# Mutating a minibinder against an Xre family regulator

The target is a DNA-binding Xre family transcriptional regulator from Pseudonocardiaceae.

Target sequence: MQIEWRLRKVMASRDIWSATELRELLMQRVGFEISLQSVSDLVKKQPVQVKMATLQALCTTLQCTPNELFGIDTPRDVSLVEPDDAKSRDET

Starting binder: GEKELKAAALKTFDEALKKIGAAGKKLVLKAKSKEEKLKVQNQVRDAASDVEDGIVLKMEKLLSPSMLQSLAKGLIARHRNFMRRFVRFAAQN

Predicted starting complex, target first:
Amino acid sequence: MQIEWRLRKVMASRDIWSATELRELLMQRVGFEISLQSVSDLVKKQPVQVKMATLQALCTTLQCTPNELFGIDTPRDVSLVEPDDAKSRDET
Amino acid sequence: GEKELKAAALKTFDEALKKIGAAGKKLVLKAKSKEEKLKVQNQVRDAASDVEDGIVLKMEKLLSPSMLQSLAKGLIARHRNFMRRFVRFAAQN
């Protein structure tokens, strides 16, 4: 099971197609300063780590939740997850 | 001057998008599934982004901040229109 980084999918759903545009929007909407190369890497590659500040800036800029930026490689049907949500809330 | 550099950069991007689009369309027509077509869309997006990023990084050294911003707006619009047309083509074929 691998975590999927879904930034490209979220960008496409908002009609955003380039790192250049995302970088501009990050500055305009949040005041988040980041190099074009760093944004390009976030768009094109799965990051080793993401700072919470960067994650917040992406979510605010793209009008999305963290849940939209992450996926799971394993196929899933609709299922009950209520016990796990209630239990794990305090662990994170 | 700066206007000529911006015009040349935009022309370079237009020419690259034409080549990327032509290659992408051929691959879409050969694709046998929705997943293969989606892979082609991602390849086309990444190729266009590589060219766009390269132009911006090169022109950062040559253009004033205001002219660079003007160029970036032109590149963004071209990329968006290109992808809209390409996604539509892939969906129809």
């Amino acid at each position: 099971m691998q975590i999927e980084w879904r930034l490209r999918k979220v960008m496409a759903s908002r009609d955003i197609w380039s790192a250049t545009e995302l970088r501009e929007l990050l500055m305009q909407r949040v005041g988040f300063e980041i190099s074009l190369q760093s944004v390009s890497d976030l768009v094109k590659k799965q990051p080793v780590q993401v700072k919470m500040a960067t994650l917040q800036a992406l979510c605010t800029t793209l009008q999305c939740t963290p849940n939209e930026l992450f996926g799971i490689d394993t196929p899933r049907d609709v299922s009950l997850v209520e016990p796990d949500d209630a239990k794990s809330r305090d662990e994170t | 001057g700066e206007k000529e550099l911006k015009a040349a950069a935009l022309k370079t991007f237009d020419e690259a998008l034409k080549k990327i689009g032509a290659a992408g369309k051929k691959l879409v027509l050969k694709a046998k599934s929705k997943e293969e077509k989606l892979k082609v869309q991602n390849q086309v997006r990444d190729a266009a982004s590589d060219v766009e990023d390269g132009i911006v990084l090169k022109m950062e050294k040559l253009l004033s901040p205001s002219m660079l911003q003007s160029l970036a707006k032109g590149l963004i619009a071209r990329h968006r229109n290109f992808m809209r047309r390409f996604v539509r083509f892939a969906a129809q074929n």

Every structure and every effect on binding described here was computed, and none was measured.

## R45->K, V56->I and E60->T

The first mutant changed the binder's helix 2. R45 lay against target R8 and W17, V56 touched target L36, and E60 formed a salt bridge with target R23.

When these mutations were introduced, the predicted complex was far weaker. The model could not place the binder reliably, so there were no new contacts to interpret and no way to single out a cause. The starting design remained the incumbent, the best design so far.

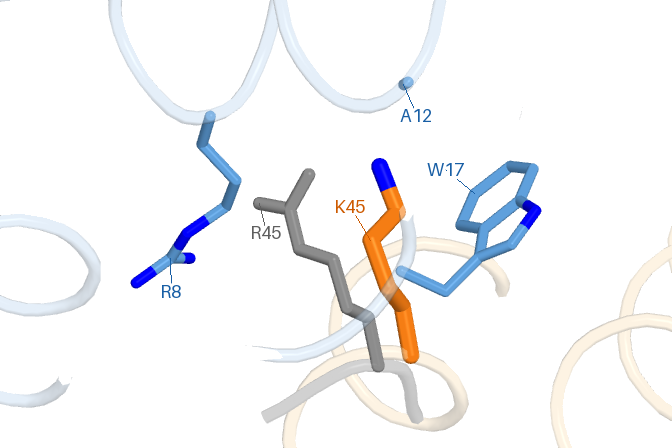
R45->K beside target R8, A12 and W17, with the old side chain in gray, the new one in orange and target residues in blue. Throughout, dashed lines are the polar contacts of just the one model drawn; a bond that most other predictions lack is treated as absent in the text.

## Q69->E

Q69, on the binder's helix 3, only grazed target E24. Introduced into the incumbent, glutamate produced essentially no change in predicted binding. E69 made no lasting contact, although binder R45 gained a hydrogen bond to the backbone of target R8. Position 69 probably contributed too little to matter, and Q69 stayed.

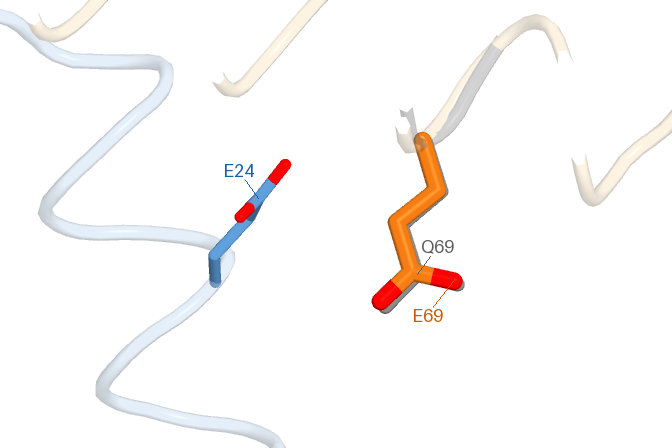
Q69->E beside target E24.

## E52->A, V56->R and I76->F

On helix 2, E52 hydrogen-bonded to target S18 and leaned on T20, while V56 touched target L36. On helix 3, I76 rested against target T20 and E21.

The model placed this mutant far below the incumbent and found no dependable arrangement for the complex. Losing a hydrogen bond, putting a charge beside leucine and adding a bulky ring could each have hurt.

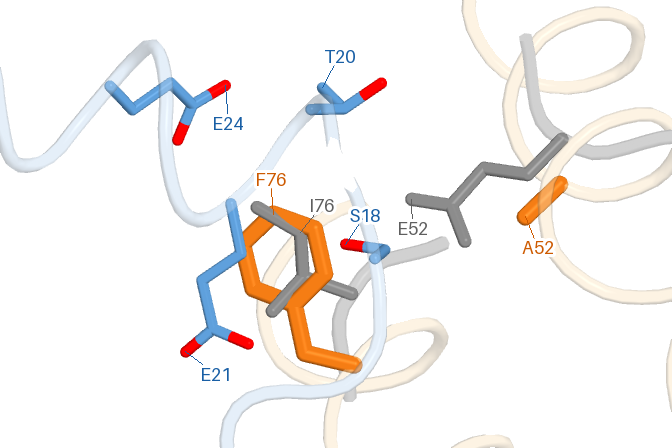
I76->F and E52->A with target S18, T20, E21 and E24.

## D50->E and I76->L

Both mutations were conservative. Binder D50, on helix 2, formed a salt bridge with target K44, and I76 sat against target T20 and E21.

With the pair introduced, the modelled complex was much weaker. E50 touched K44 without the salt bridge, and L76 kept E21 but lost T20. Binder D53 also lost its bonds to target S40 and K44, while gaining one to the T20 backbone. Preserving charge and hydrophobicity apparently did not preserve the fit.

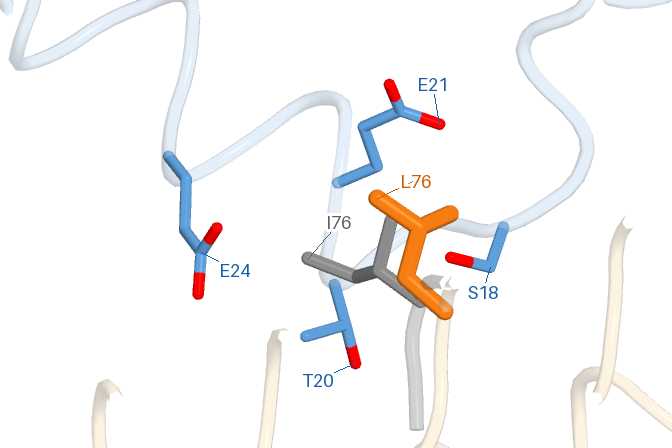
I76->L with target S18, T20, E21 and E24.

## D53->I and R80->K

D53, on helix 2, hydrogen-bonded to target T20 and S40, touched L36 and paired with K44. R80, on helix 3, lay against target D15 and W17 and formed a salt bridge with E21.

Together, the mutations produced a predicted gain in binding, and this mutant became the incumbent. I53 kept only the L36 contact. K80 retained the arginine's contacts and added a hydrogen bond to the D15 backbone. Binder R45 gained bonds to the backbone of target R8, I16 and W17, while binder E52 lost its bond to S18. The backbone bonds may have outweighed the losses, but neither mutation was tested alone.

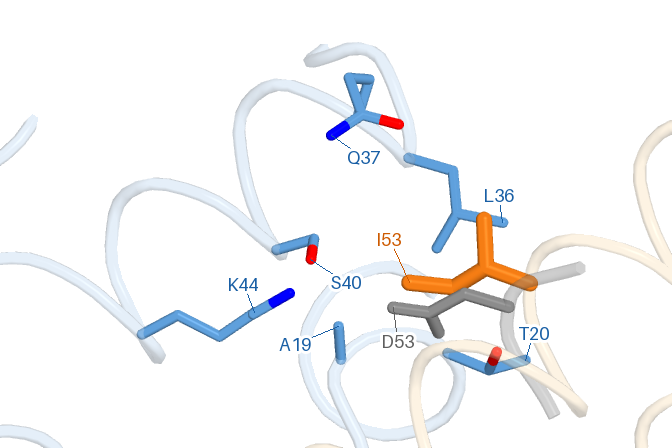
D53->I among target A19, T20, L36, Q37, S40 and K44.

## D46->A and I76->V

D46, on helix 2, formed a salt bridge with target R8, and binder I76 still touched target T20 and E21.

This mutant's predicted binding fell far below the incumbent's. A46 had no stable partner, whereas V76 kept the isoleucine's neighbors. The missing salt bridge was the most visible explanation, though the smaller valine may also have fitted less snugly.

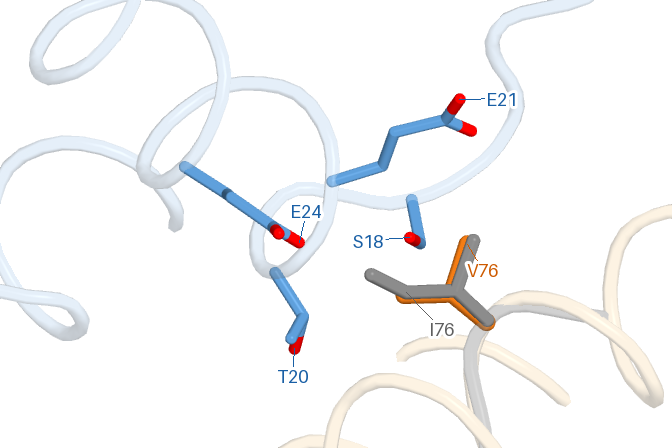
I76->V with target S18, T20, E21 and E24.

## A72->K

A72, on helix 3, made only marginal contact with target T20 and E24. When lysine was introduced, the predicted complex was tighter.

K72 lay along T20 and formed a salt bridge with E24, and binder Q69 now hydrogen-bonded to E24 too. The long, positive side chain seemed to reach a partner that alanine could not, outweighing any repulsion from nearby target R23. K72 was carried into the new incumbent.

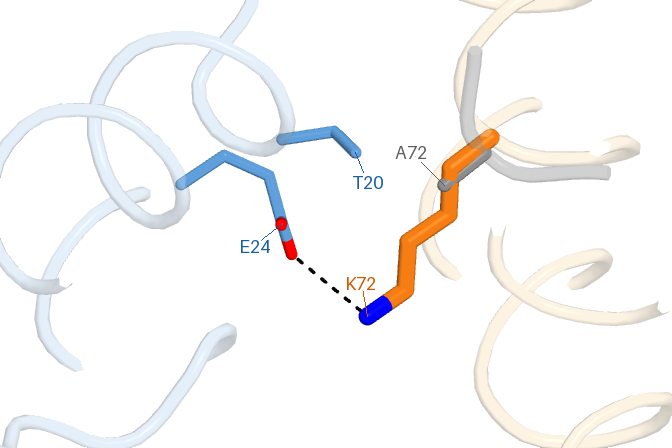
A72->K with target T20 and E24.

## I53->V and Q69->L

Binder I53 touched target L36, and Q69 had its new hydrogen bond to target E24. Introduced into the incumbent, these mutations produced a large loss in predicted binding.

No trustworthy structure of the complex emerged. Valine has a shorter reach and leucine's side chain cannot hydrogen-bond, but the result could not distinguish these possibilities.

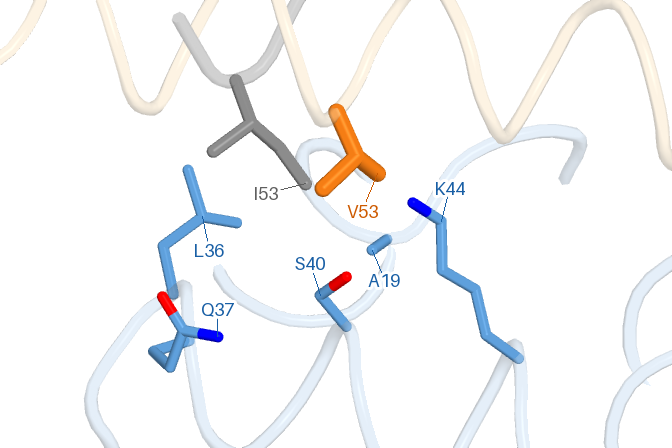
I53->V among target A19, L36, Q37, S40 and K44.

## I76->K, M83->L and R84->H

These mutations all lay on helix 3. I76 contacted target T20 and E21, M83 rested on target W17, and R84 paired with target D15.

The prediction put this mutant far below the incumbent. K76 touched E21 without forming a salt bridge and lost T20, while L83 stayed against W17. H84 hydrogen-bonded to D15 and W17, but its salt bridge was gone, as was the contact between binder V56 and target L36. The new hydrogen bonds apparently could not make up for the losses.

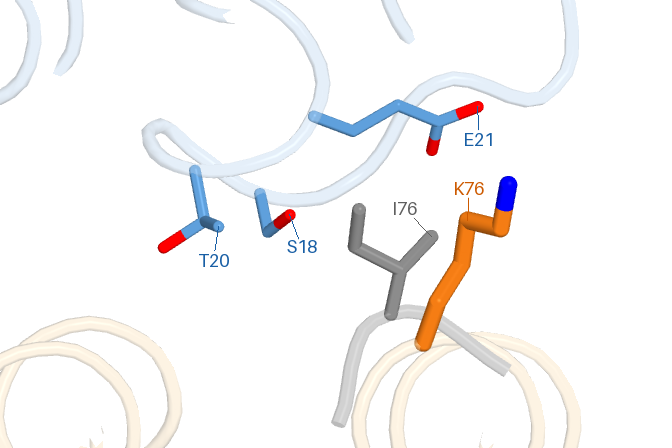
I76->K with target S18, T20 and E21.

## N42->E, S49->D and I53->E

This mutant added acids along helix 2. N42 lay against target R8, S49 brushed target W17, S18 and A19, and I53 touched target L36.

With these introduced, the modelled complex was tighter, and all were carried forward. E42 formed a salt bridge with R8. D49 nestled against S18 and K44 and hydrogen-bonded to the A19 backbone. E53 kept L36 while restoring the bonds to S40 and K44 that the original aspartate had made. The acids plausibly complemented the target's positive R8 and K44, although their individual shares were unknown.

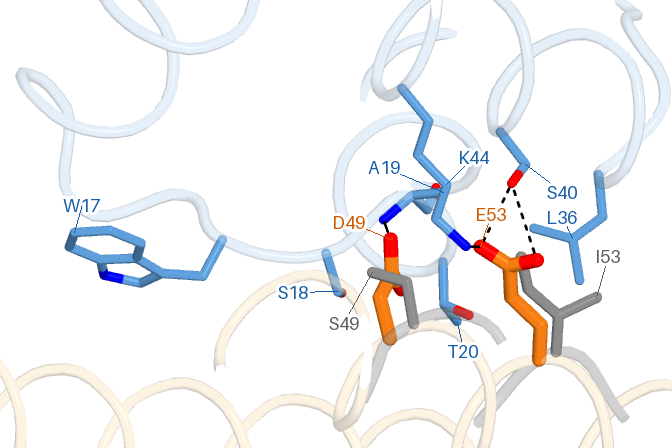
I53->E and S49->D with target W17, S18, A19, T20, L36, S40 and K44.

## D49->N, I76->L and K80->P

Binder D49 touched target S18, A19 and K44, and I76 touched target T20 and E21. K80 engaged target D15, W17 and E21.

In the incumbent, this set produced a predicted loss in binding. N49 kept the A19 backbone bond but lost K44, and L76 again lost T20. P80 retained only W17. Proline removes the charge and tends to distort helices, making it a plausible contributor alongside the other changes.

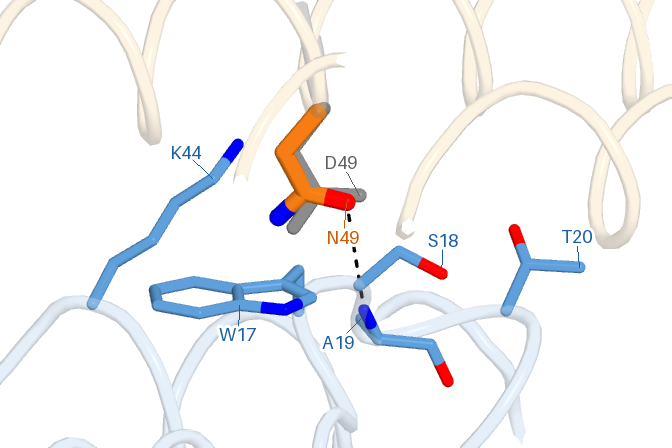
D49->N with target W17, S18, A19, T20 and K44.

## D49->E and I76->M

Here longer side chains replaced binder D49, beside target S18, A19 and K44, and binder I76, beside target T20 and E21.

The computed result was far below the incumbent, yet both new residues kept their partners. Elsewhere, binder R45 lost its bond to the target W17 backbone, and binder E52 and K72 fitted less closely against target T20 and E24, respectively. The extra length may have unsettled them, but the contacts did not fully explain so large a drop.

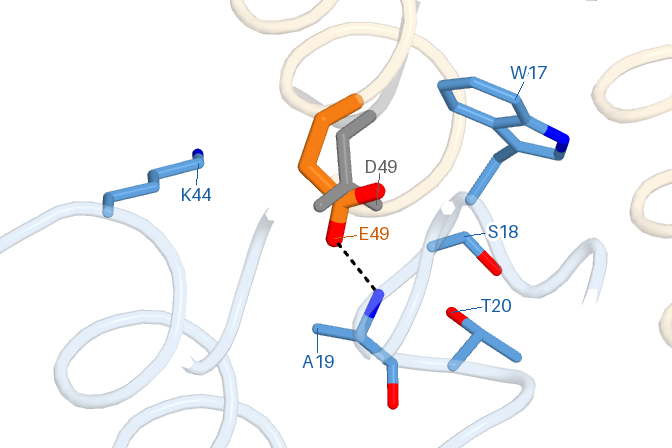
D49->E with target W17, S18, A19, T20 and K44.

## E42->K and D46->R

Binder E42 and D46 both formed salt bridges with target R8. When their charges were reversed, the predicted complex was far weaker.

The binder shifted on the target, neither new residue found a steady partner, and binder V87 lost contact with target W17. Repulsion from R8, in place of attraction, was the likely reason.

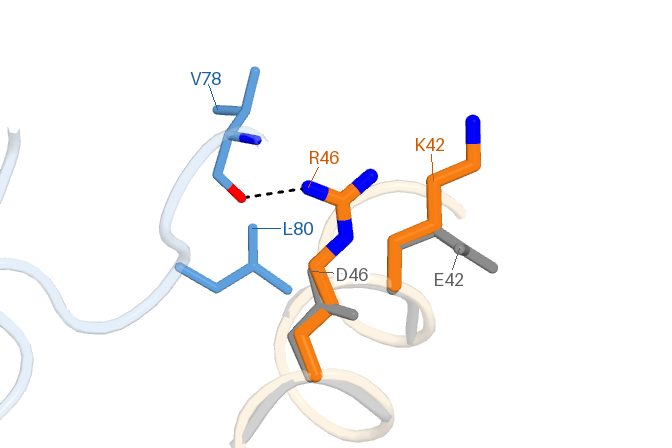
D46->R and E42->K with target V78 and L80, the old binder overlaid on the new pose.

## Q69->Y

Binder Q69 still hydrogen-bonded to target E24. Introduced into the incumbent, tyrosine produced little net change in predicted binding and was not kept. Y69 only skimmed E24, and binder E52 lost a hydrogen bond to target T20. Neither bond appeared essential.

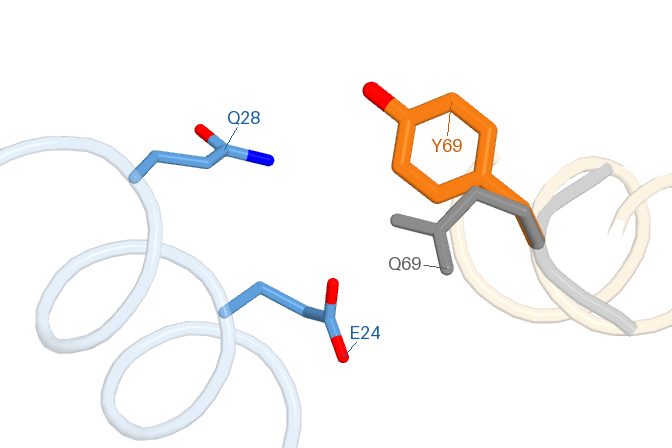
Q69->Y with target E24 and Q28.

## Q69->F

Phenylalanine next replaced the same E24-bonded glutamine. The model placed this mutant about level with the incumbent, which was retained. F69 hardly reached target E24. Such tolerance suggested that valine at 53 had been the bigger problem in the I53->V and Q69->L mutant, though leucine was never tested alone.

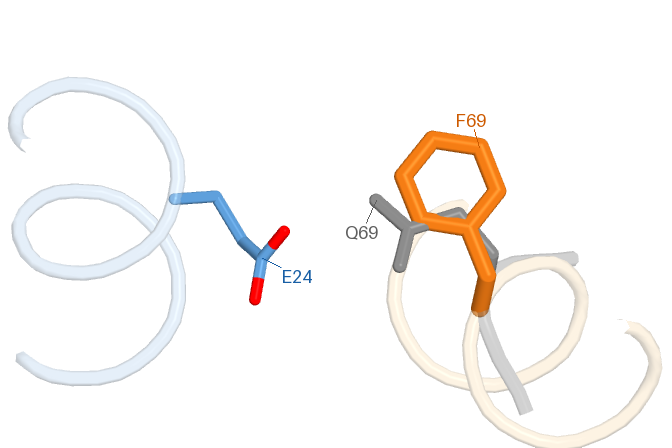
Q69->F beside target E24.

## R45->L and M83->F

Binder R45 lay against target R8 and W17 and hydrogen-bonded to their backbones. Binder M83 also rested on W17.

With both replaced, the modelled complex was much weaker. L45 and F83 still touched the same residues, but the backbone bonds vanished, and binder H79 and V87 lost contact with W17. Leucine cannot supply arginine's hydrogen bonds, and the phenyl ring may have crowded its neighbors.

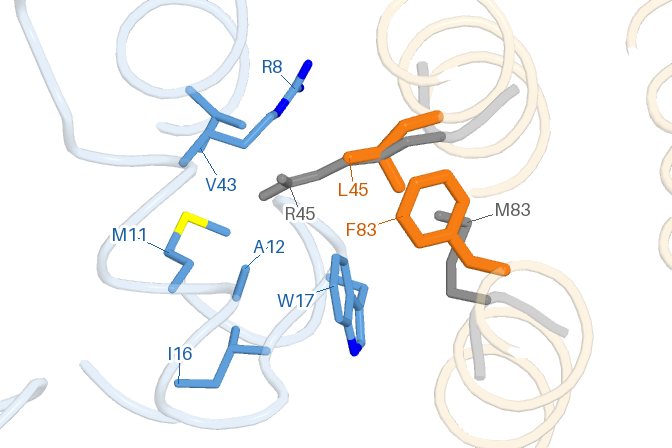
R45->L and M83->F with target R8, M11, A12, I16, W17 and V43.

## What this target wants

The best design combined N42->E, S49->D, D53->E, A72->K and R80->K. It was predicted to bind far better than the starting design, with a confidently modelled interface.

Final binder: GEKELKAAALKTFDEALKKIGAAGKKLVLKAKSKEEKLKVQEQVRDAADDVEEGIVLKMEKLLSPSMLQSLKKGLIARHKNFMRRFVRFAAQN

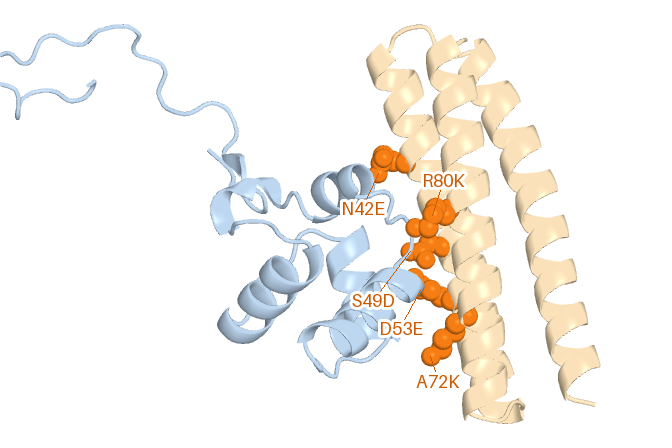
The final complex, with the target in pale blue, the binder in pale orange and side chains that differ from the start as orange spheres.

On the binder's helix 2, the predictions favor acids: E42 and D46 for target R8, and D49, D50 and E53 around target K44. The exception is R45, which bonds to the target's backbone. Binder E52 supplies hydrogen bonds to target S18 and T20, while binder V56 and L57 cover target L36.

On helix 3, they favor positive side chains, with K72, K80 and R84 facing target E24, E21 and D15, respectively. Binder H79, M83 and V87 gather around target W17, and isoleucine at 76 fits against target T20 and E21. Position 69 tolerates several side chains.

The predictions argue against positive charges at 42 and 46, and for caution in replacing R45 or I76, even conservatively. Every mutant that altered either residue fared worse, though always with other mutations present. Among the favorable changes, only A72->K was demonstrated on its own.